Target, a WD40 repeat domain-containing protein from Nonomuraea wenchangensis: MWDVASGAELLRVTGGSQMNCVSFSPDGRHLATAGCLDKTARIWDADTGTEVLKVVHEAYVASVAFSPDGRHLATASLRTAEIWDATSGSELFTMNHPEEDQRMGMTGVAFSADGRRVVTVRTSARIHLWQLPEI

Starting design, a 63-residue minibinder: SPLEFPPPGQPVEVDPDDPEAVAEAVAELERMIREAREAGDPEAERRVFLLLRRFLDLYEALQ

The two are predicted to dock like this:
Amino acid sequence: MWDVASGAELLRVTGGSQMNCVSFSPDGRHLATAGCLDKTARIWDADTGTEVLKVVHEAYVASVAFSPDGRHLATASLRTAEIWDATSGSELFTMNHPEEDQRMGMTGVAFSADGRRVVTVRTSARIHLWQLPEI
Amino acid sequence: SPLEFPPPGQPVEVDPDDPEAVAEAVAELERMIREAREAGDPEAERRVFLLLRRFLDLYEALQ
């Protein structure tokens, strides 16, 4: 038996300090989470708590975000951010970052309201603004 | 003429050592927050706000 309590329990324990690690879909029916010990991000059914999708990233996932229409998931890890089809889990676009710092990684990813642009922020306080291809 | 945006896959990079670029990036994030609010998308609004907040904390630490 699954429940969404793991994600909710994590939020309660941390006081929401890891908000970059979770994202609700726009309709509230799904929850995306960054894996703690592996290179995954997962999408859960918010009502039943069952895992409905798992995507594998190149490295530890620090941030996840749903697109405004819920059709896409953005994941951010050490050197790249990826855009995935939120239903199939297919990798649609890779955002390669040209620079790393010594204690580097992403700290956040977010979509613009129209879903056409993405912002990534590095722990080095470097911002990248991305224009997405048609997906 | 308006600024040309790069092709997809080529980001606009904002170096924290360039204060004018930082100011433009903050303005862009603020625009994204307003766009999310106007679209009635409180989750997107919150997410971009938290991203901006995180950036400002990191940026201040560099100063």
């Amino acid at each position: 038996m699954w429940d969404v309590a793991s994600g909710a329990e994590l939020l309660r324990v941390t006081g929401g300090s890891q908000m970059n690690c979770v994202s609700f879909s726009p309709d509230g029916r799904h929850l995306a989470t960054a894996g703690c010990l592996d290179k995954t991000a997962r999408i859960w059914d918010a009502d039943t708590g069952t895992e409905v999708l798992k995507v594998v990233h190149e490295a530890y996932v620090a941030s996840v975000a749903f697109s405004p229409d819920g059709r896409h998931l953005a994941t951010a890890s050490l050197r790249t951010a990826e855009i995935w089809d939120a239903t199939s889990g297919s990798e649609l676009f890779t955002m390669n970052h040209p620079e790393e710092d010594q204690r580097m990684g992403m700290t956040g990813v977010a979509f613009s309201a129209d879903g056409r642009r993405v912002v990534t922020v590095r722990t080095s306080a470097r911002i990248h603004l991305w224009q997405l291809p048609e997906i | 003429s308006p600024l040309e945006f790069p092709p997809p896959g080529q980001p606009v990079e904002v170096d924290p050592d360039d204060p004018e670029a930082v100011a433009e990036a903050v303005a862009e994030l603020e625009r994204m927050i307003r766009e999310a609010r106007e679209a009635g998308d409180p989750e997107a609004e919150r997410r971009v706000f938290l991203l901006l907040r995180r950036f400002l904390d990191l940026y201040e630490a560099l100063q």

The site is a largely hydrophobic patch around target V119, V121, A125 and I127, flanked by R117 and R126. The binder rests two helices on it and pairs a short strand with target I127 to L129. All structures here are computer models, and binding effects are predicted from them rather than measured. Each round makes one change to the working design, the best so far.

Round 1. Binder F55, in the second helix, lies against target V121, A125 and I127. If F55L were made, would binding suffer?

Prediction: Yes, severely. Leucine still meets A125 and I127 but no longer reaches V121, while binder E13 gains contact with target R126. The smaller side chain probably underfills the patch. F55 stays.

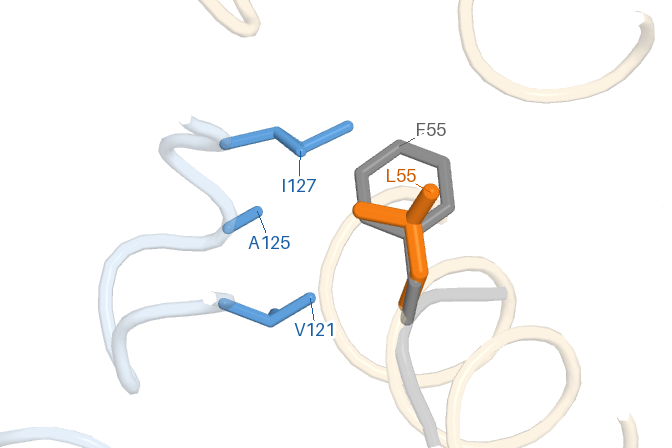
F55L with target V121, A125 and I127; in the close-ups, old side chains are gray, new ones orange and target residues blue. Each close-up shows one of several predicted models, with close polar atoms joined by dashes; the text counts only contacts that most of the models share.

Round 2. Binder E28, in the first helix, forms a salt bridge with target R117. Does E28F make this a better binder?

Prediction: No, it is about the same. Phenylalanine settles against target V119 and L129, and this hydrophobic contact may offset the lost bridge. E28 stays.

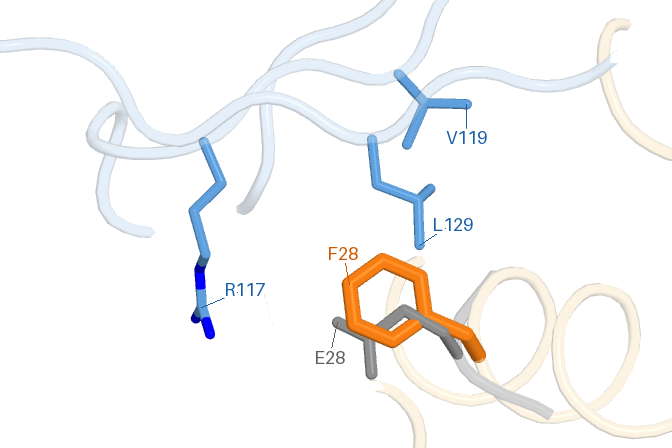
E28F with target R117, V119 and L129.

Round 3. Binder D15, in the loop after the strand, makes a salt bridge with target R126. Does the D15K variant hold the target more tightly?

Prediction: Seemingly yes, although lysine puts a like charge beside R126. Binder E13 gains a hydrogen bond to target H128, binder L51 reaches target V109, and binder P16 loses contact with R126. These adjustments, or attraction to nearby target E100, may outweigh the repulsion. D15K joins the working design.

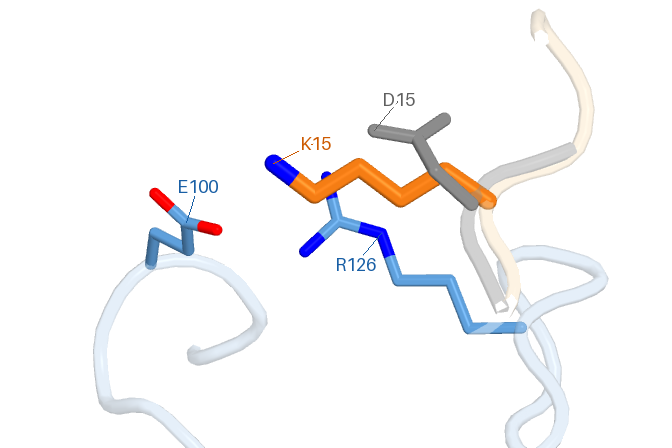
D15K with target E100 and R126.

Round 4. Binder V12, in the strand, meets target L129 through both backbone hydrogen bonding and side-chain contact. Relative to the working design, is V12I a tighter or a looser binder?

Prediction: Neither. Isoleucine loses the side-chain contact but keeps the backbone pairing, which probably matters more. V12 remains.

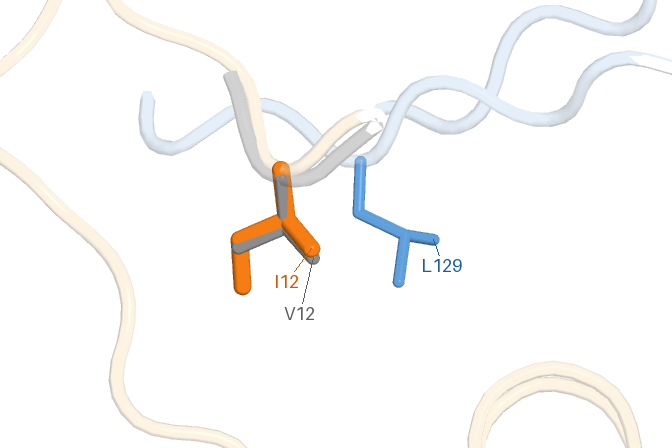
V12I with target L129.

Round 5. Binder Y59, late in the second helix, only grazes target A125. Would Y59T harm binding?

Prediction: Yes, binding would suffer. Threonine also grazes A125, but binder V14 loses side-chain contact with target I127, and binder F55 with target V121. Tyrosine may brace these neighbors from within the binder, so that it matters despite little direct contact. Y59 stays.

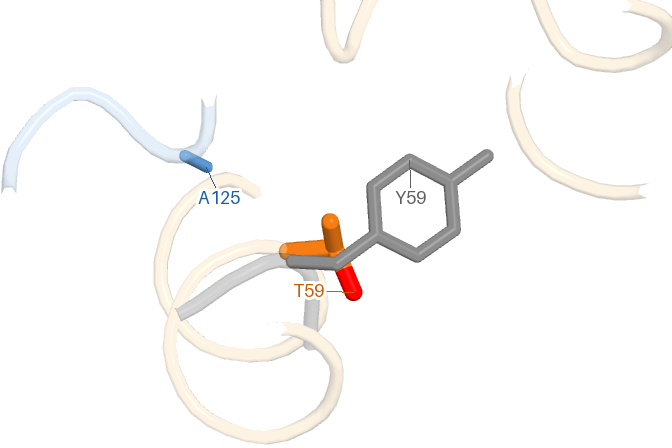
Y59T with target A125.

Round 6. Binder F5, in the N-terminal loop, has no consistent target contact in the working design. Does F5H improve the binder?

Prediction: No, it makes no real difference. Histidine finds no partner either. Binder L3, E4 and P6 engage target R117 while binder V12 and V14 lose side-chain contacts, perhaps an even trade. F5 remains.

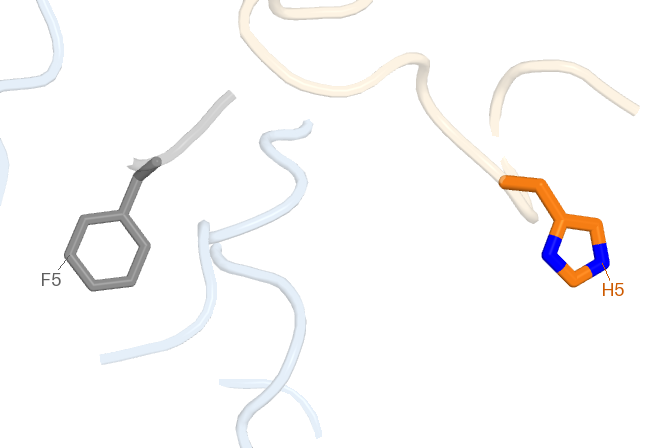
F5H, with the old binder laid onto the new pose and no target residue near enough to draw.

Round 7. Binder V14 pairs its backbone with target I127 and leans on that residue's side chain. Does the V14E variant grip more tightly?

Prediction: Seemingly not; its grip loosens greatly. The modelled placement is too uncertain to give new contacts. A charge beside hydrophobic I127 would be costly to bury and could disrupt the strand pairing. V14 stays.

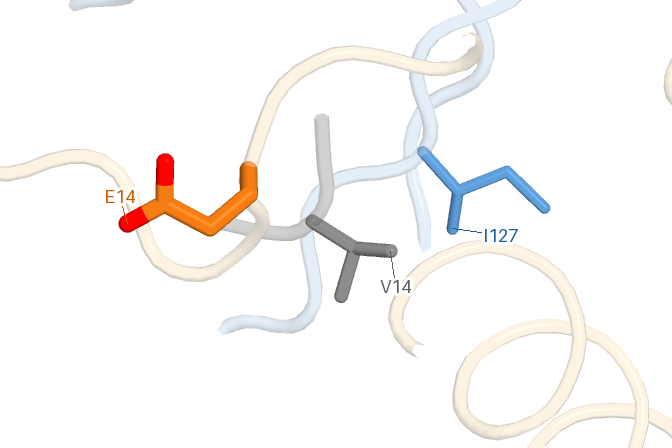
V14E with target I127.

Round 8. Binder E13, in the strand, forms a salt bridge with target R126 and rests against target H128, hydrogen-bonding to it. Is the E13S variant tighter or looser?

Prediction: Neither; affinity roughly matches the working design. Serine keeps the hydrogen bond to H128, while the bridge and some surrounding packing disappear. A small polar group appears sufficient here. E13 remains.

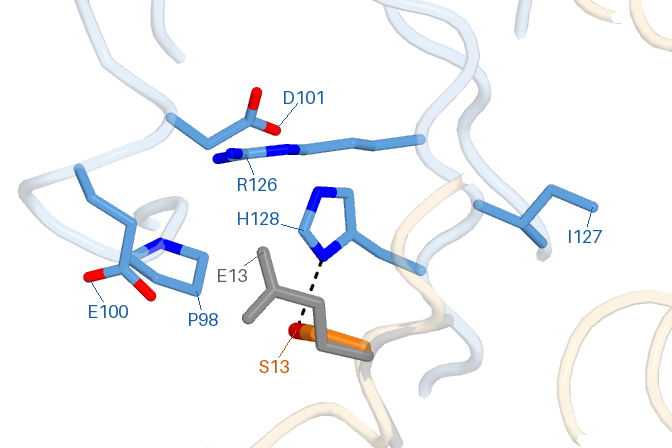
E13S with nearby target residues, including E100, R126 and H128.

Round 9. Binder E43, early in the second helix, brushes target S23 and F24. If E43K were made, would binding suffer?

Prediction: No, it would hold steady. Lysine merely skims target F24 and S25, so the reversed charge probably has little to act on. E43 stays.

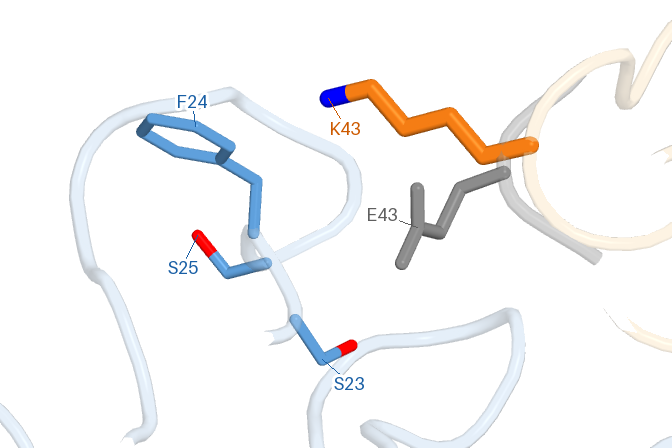
E43K with target S23, F24 and S25.

Round 10. Binder L51, in the second helix, nestles among target G108, V109, V119 and V121. Does L51M make a better binder?

Prediction: No, a comparable one. Methionine keeps those contacts and adds target A110, while binder R54 loses its hydrogen bond to target T107. Either hydrophobic chain seems to fill the space. L51 remains.

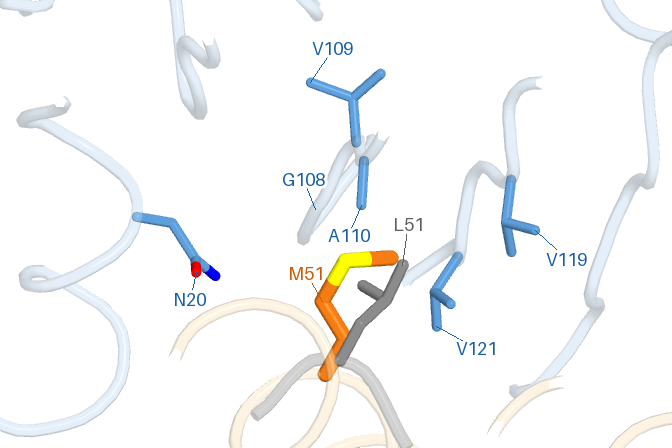
L51M with target residues including G108, V109, A110, V119 and V121.

Round 11. Binder D41, in the loop between the helices, lies just within reach of target P68. Does the D41H variant hold on more tightly?

Prediction: Seemingly yes. Histidine sits against target P68 and A113, although binder R47 loses its contacts with target V22 and A65. A mostly neutral ring likely suits this nonpolar spot better than a short acid. D41H joins D15K in the working design.

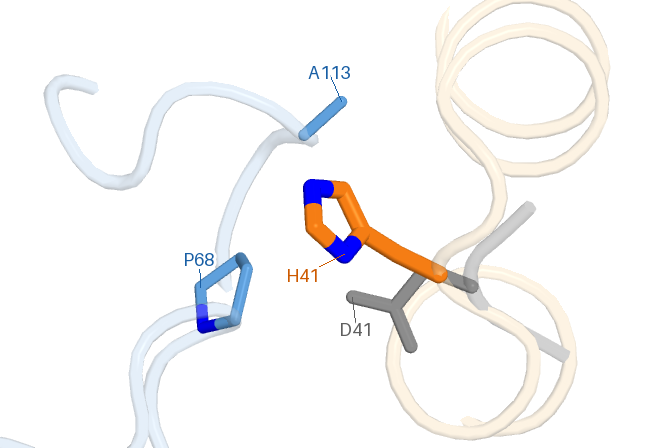
D41H with target P68 and A113.

Round 12. Binder P8, in the N-terminal loop, rests on target P133. Does P8E give a tighter or a looser binder?

Prediction: Neither. Glutamate contacts target L132 as well as P133, and its charge can probably stay in water at this edge. P8 stays.

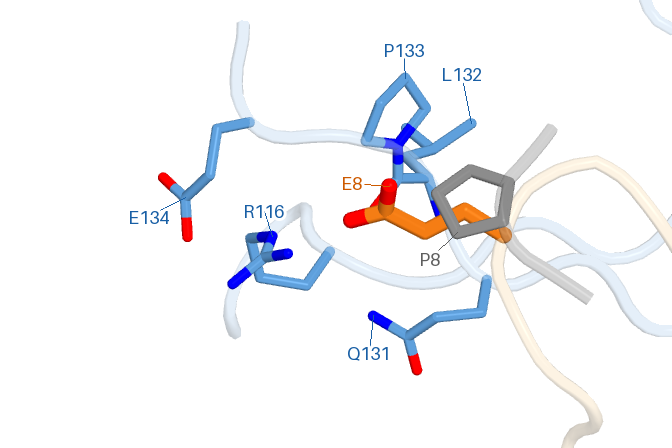
P8E with target residues including L132 and P133.

Round 13. Binder L3, near the N-terminus, makes no lasting contact with the target. Would L3F weaken binding?

Prediction: No, binding would be much the same. Phenylalanine is equally unattached, so its larger surface presumably goes unused. L3 remains.

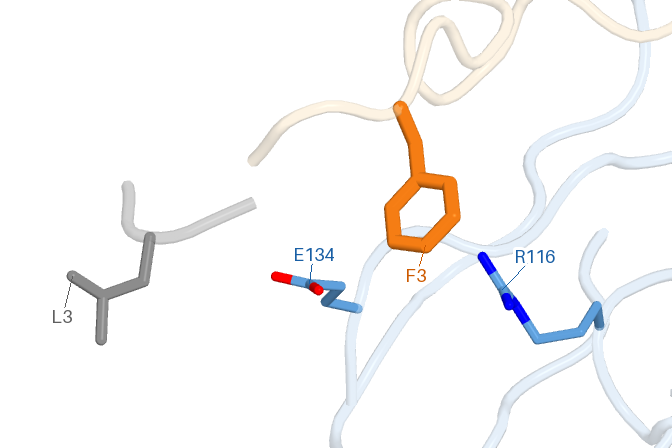
L3F with target R116 and E134, the old binder laid onto the new pose.

Round 14. Binder P6, in the same loop, also lacks a regular target partner. Does P6L make this a better binder?

Prediction: No, it is no different. Leucine only brushes target L129 and Q131, and binder V12 loses side-chain contact with L129. Such light touches probably add little. P6 stays.

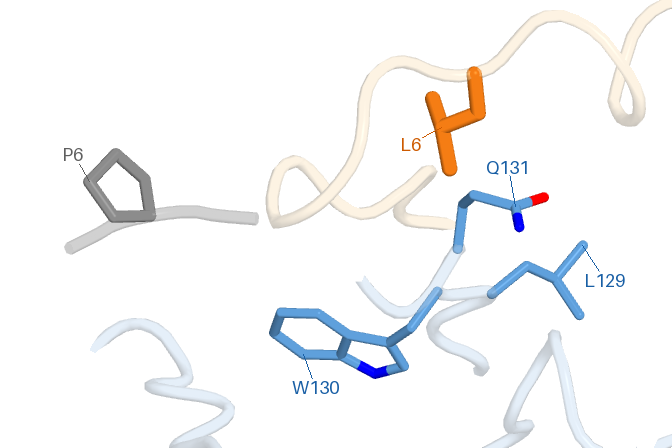
P6L with target L129, W130 and Q131, the old binder laid onto the new pose.

Round 15. Binder F5 now grazes target F93. Does the F5D variant take a firmer hold?

Prediction: Seemingly not; its grip stays similar. Aspartate finds no stable partner, while binder P6 gains target Q131 and binder V12 loses side-chain contact with target L129. Tolerance of both histidine and aspartate suggests this position contributes little. F5 remains.

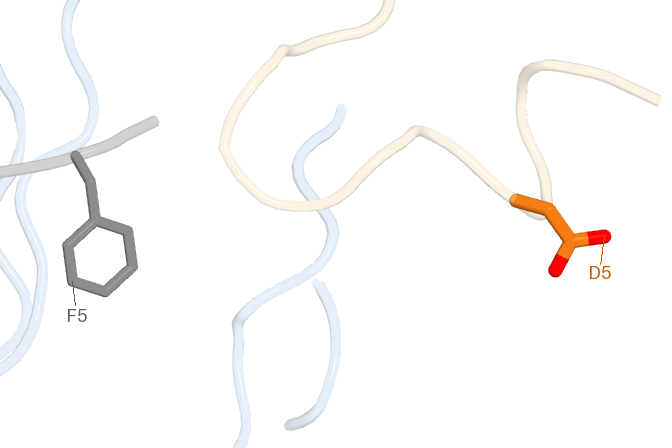
F5D, with the old binder laid onto the new pose and no target residue near enough to draw.

Round 16. Binder A25, in the first helix, lightly touches target I127. Is A25G tighter or looser than the working design?

Prediction: Neither. Glycine stays marginally near I127. Binder E28, R47 and L51 gain contacts while binder F55 loses target V121, so the shifts may balance. That lost contact alone is therefore unlikely to explain the cost of F55L. A25 stays.

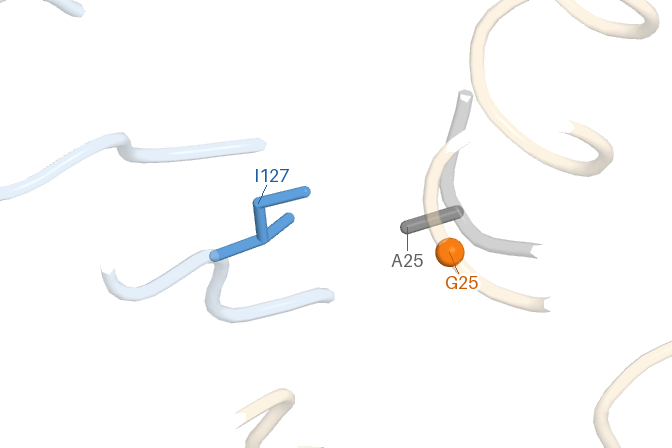
A25G with target I127.

Round 17. Binder R54, in the second helix, lies along target T107 and hydrogen-bonds to it. If R54M were made, would binding suffer?

Prediction: No, it would hold steady. Methionine skims target N20, M106, G108 and V121, and binder L51 gains target A110. The hydrogen bond may be worth little because water can replace it. R54 remains.

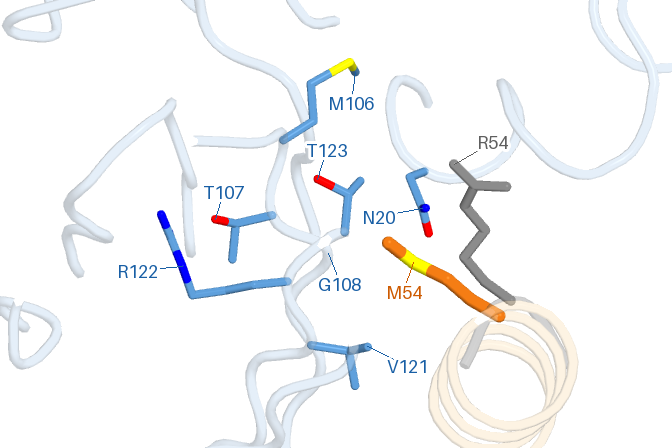
R54M with target residues including N20, M106, T107, G108 and V121.

Round 18. Binder V48, in the second helix, has faint contact with target A110 and F111. Does V48L improve the binder?

Prediction: No, it performs about equally. Leucine sits more firmly on A110, but binder L51 loses target V109, possibly cancelling the gain. V48 stays.

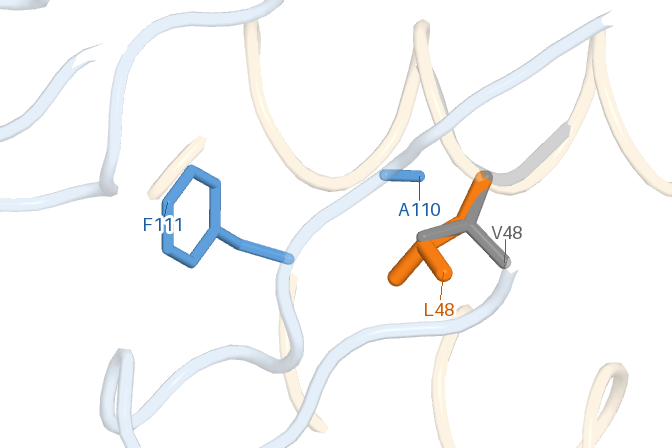
V48L with target A110 and F111.

Round 19. Binder E43 still brushes target S23 and F24. Does the E43G variant cling more tightly?

Prediction: Seemingly not; its grip is little changed. Glycine has no persistent target contact, and binder R47 gains target A110. Together with E43K, this suggests the side chain is dispensable. E43 remains.

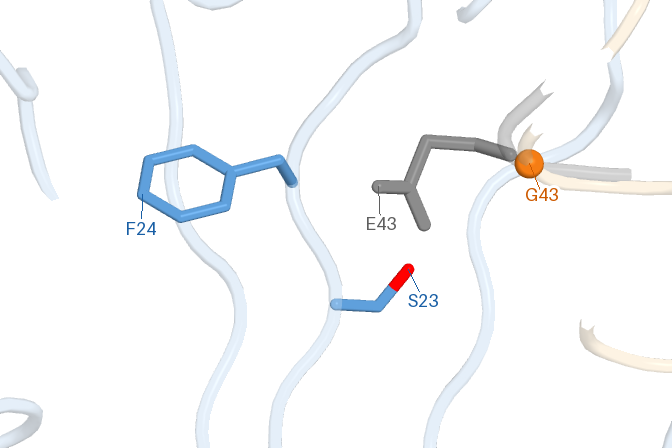
E43G with target S23 and F24.

The best design carries D15K and D41H and is predicted to bind far better than the starting design: SPLEFPPPGQPVEVKPDDPEAVAEAVAELERMIREAREAGHPEAERRVFLLLRRFLDLYEALQ

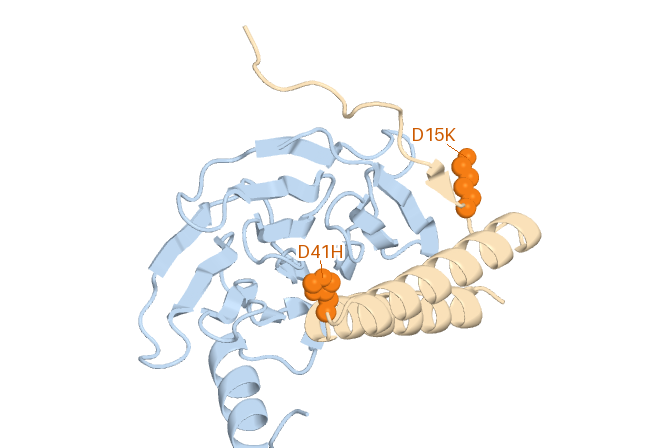
The final complex, with the target pale blue, the binder pale orange and side chains that differ from the start as orange spheres.

The predictions favor a hydrophobic center held beside a paired strand. Binder position 55 prefers phenylalanine to leucine over target V121, A125 and I127, apparently with support from the large Y59 side chain. Position 51 takes leucine or methionine against target V119 and V121. Binder positions 12 and 14 pair their backbones with target L129 and I127, with valine or isoleucine at 12 and valine at 14. Binder L29, M32, L50 and L58 add hydrophobic contact, and R47 hydrogen-bonds to the target backbone, though none of these is tested.

At the rim, the predictions favor histidine at binder position 41, against target P68 and A113, and lysine at 15, which in the confidently modelled final complex forms a salt bridge with target E100 despite the nearby R126. The polar contacts of binder E13, E28 and R54 appear replaceable, and the changes tried in the N-terminal loop and at position 43 offer little. The changes predicted to weaken binding, and so the ones to avoid, are shrinking the aromatic side chains at 55 or 59 and placing an acid at 14.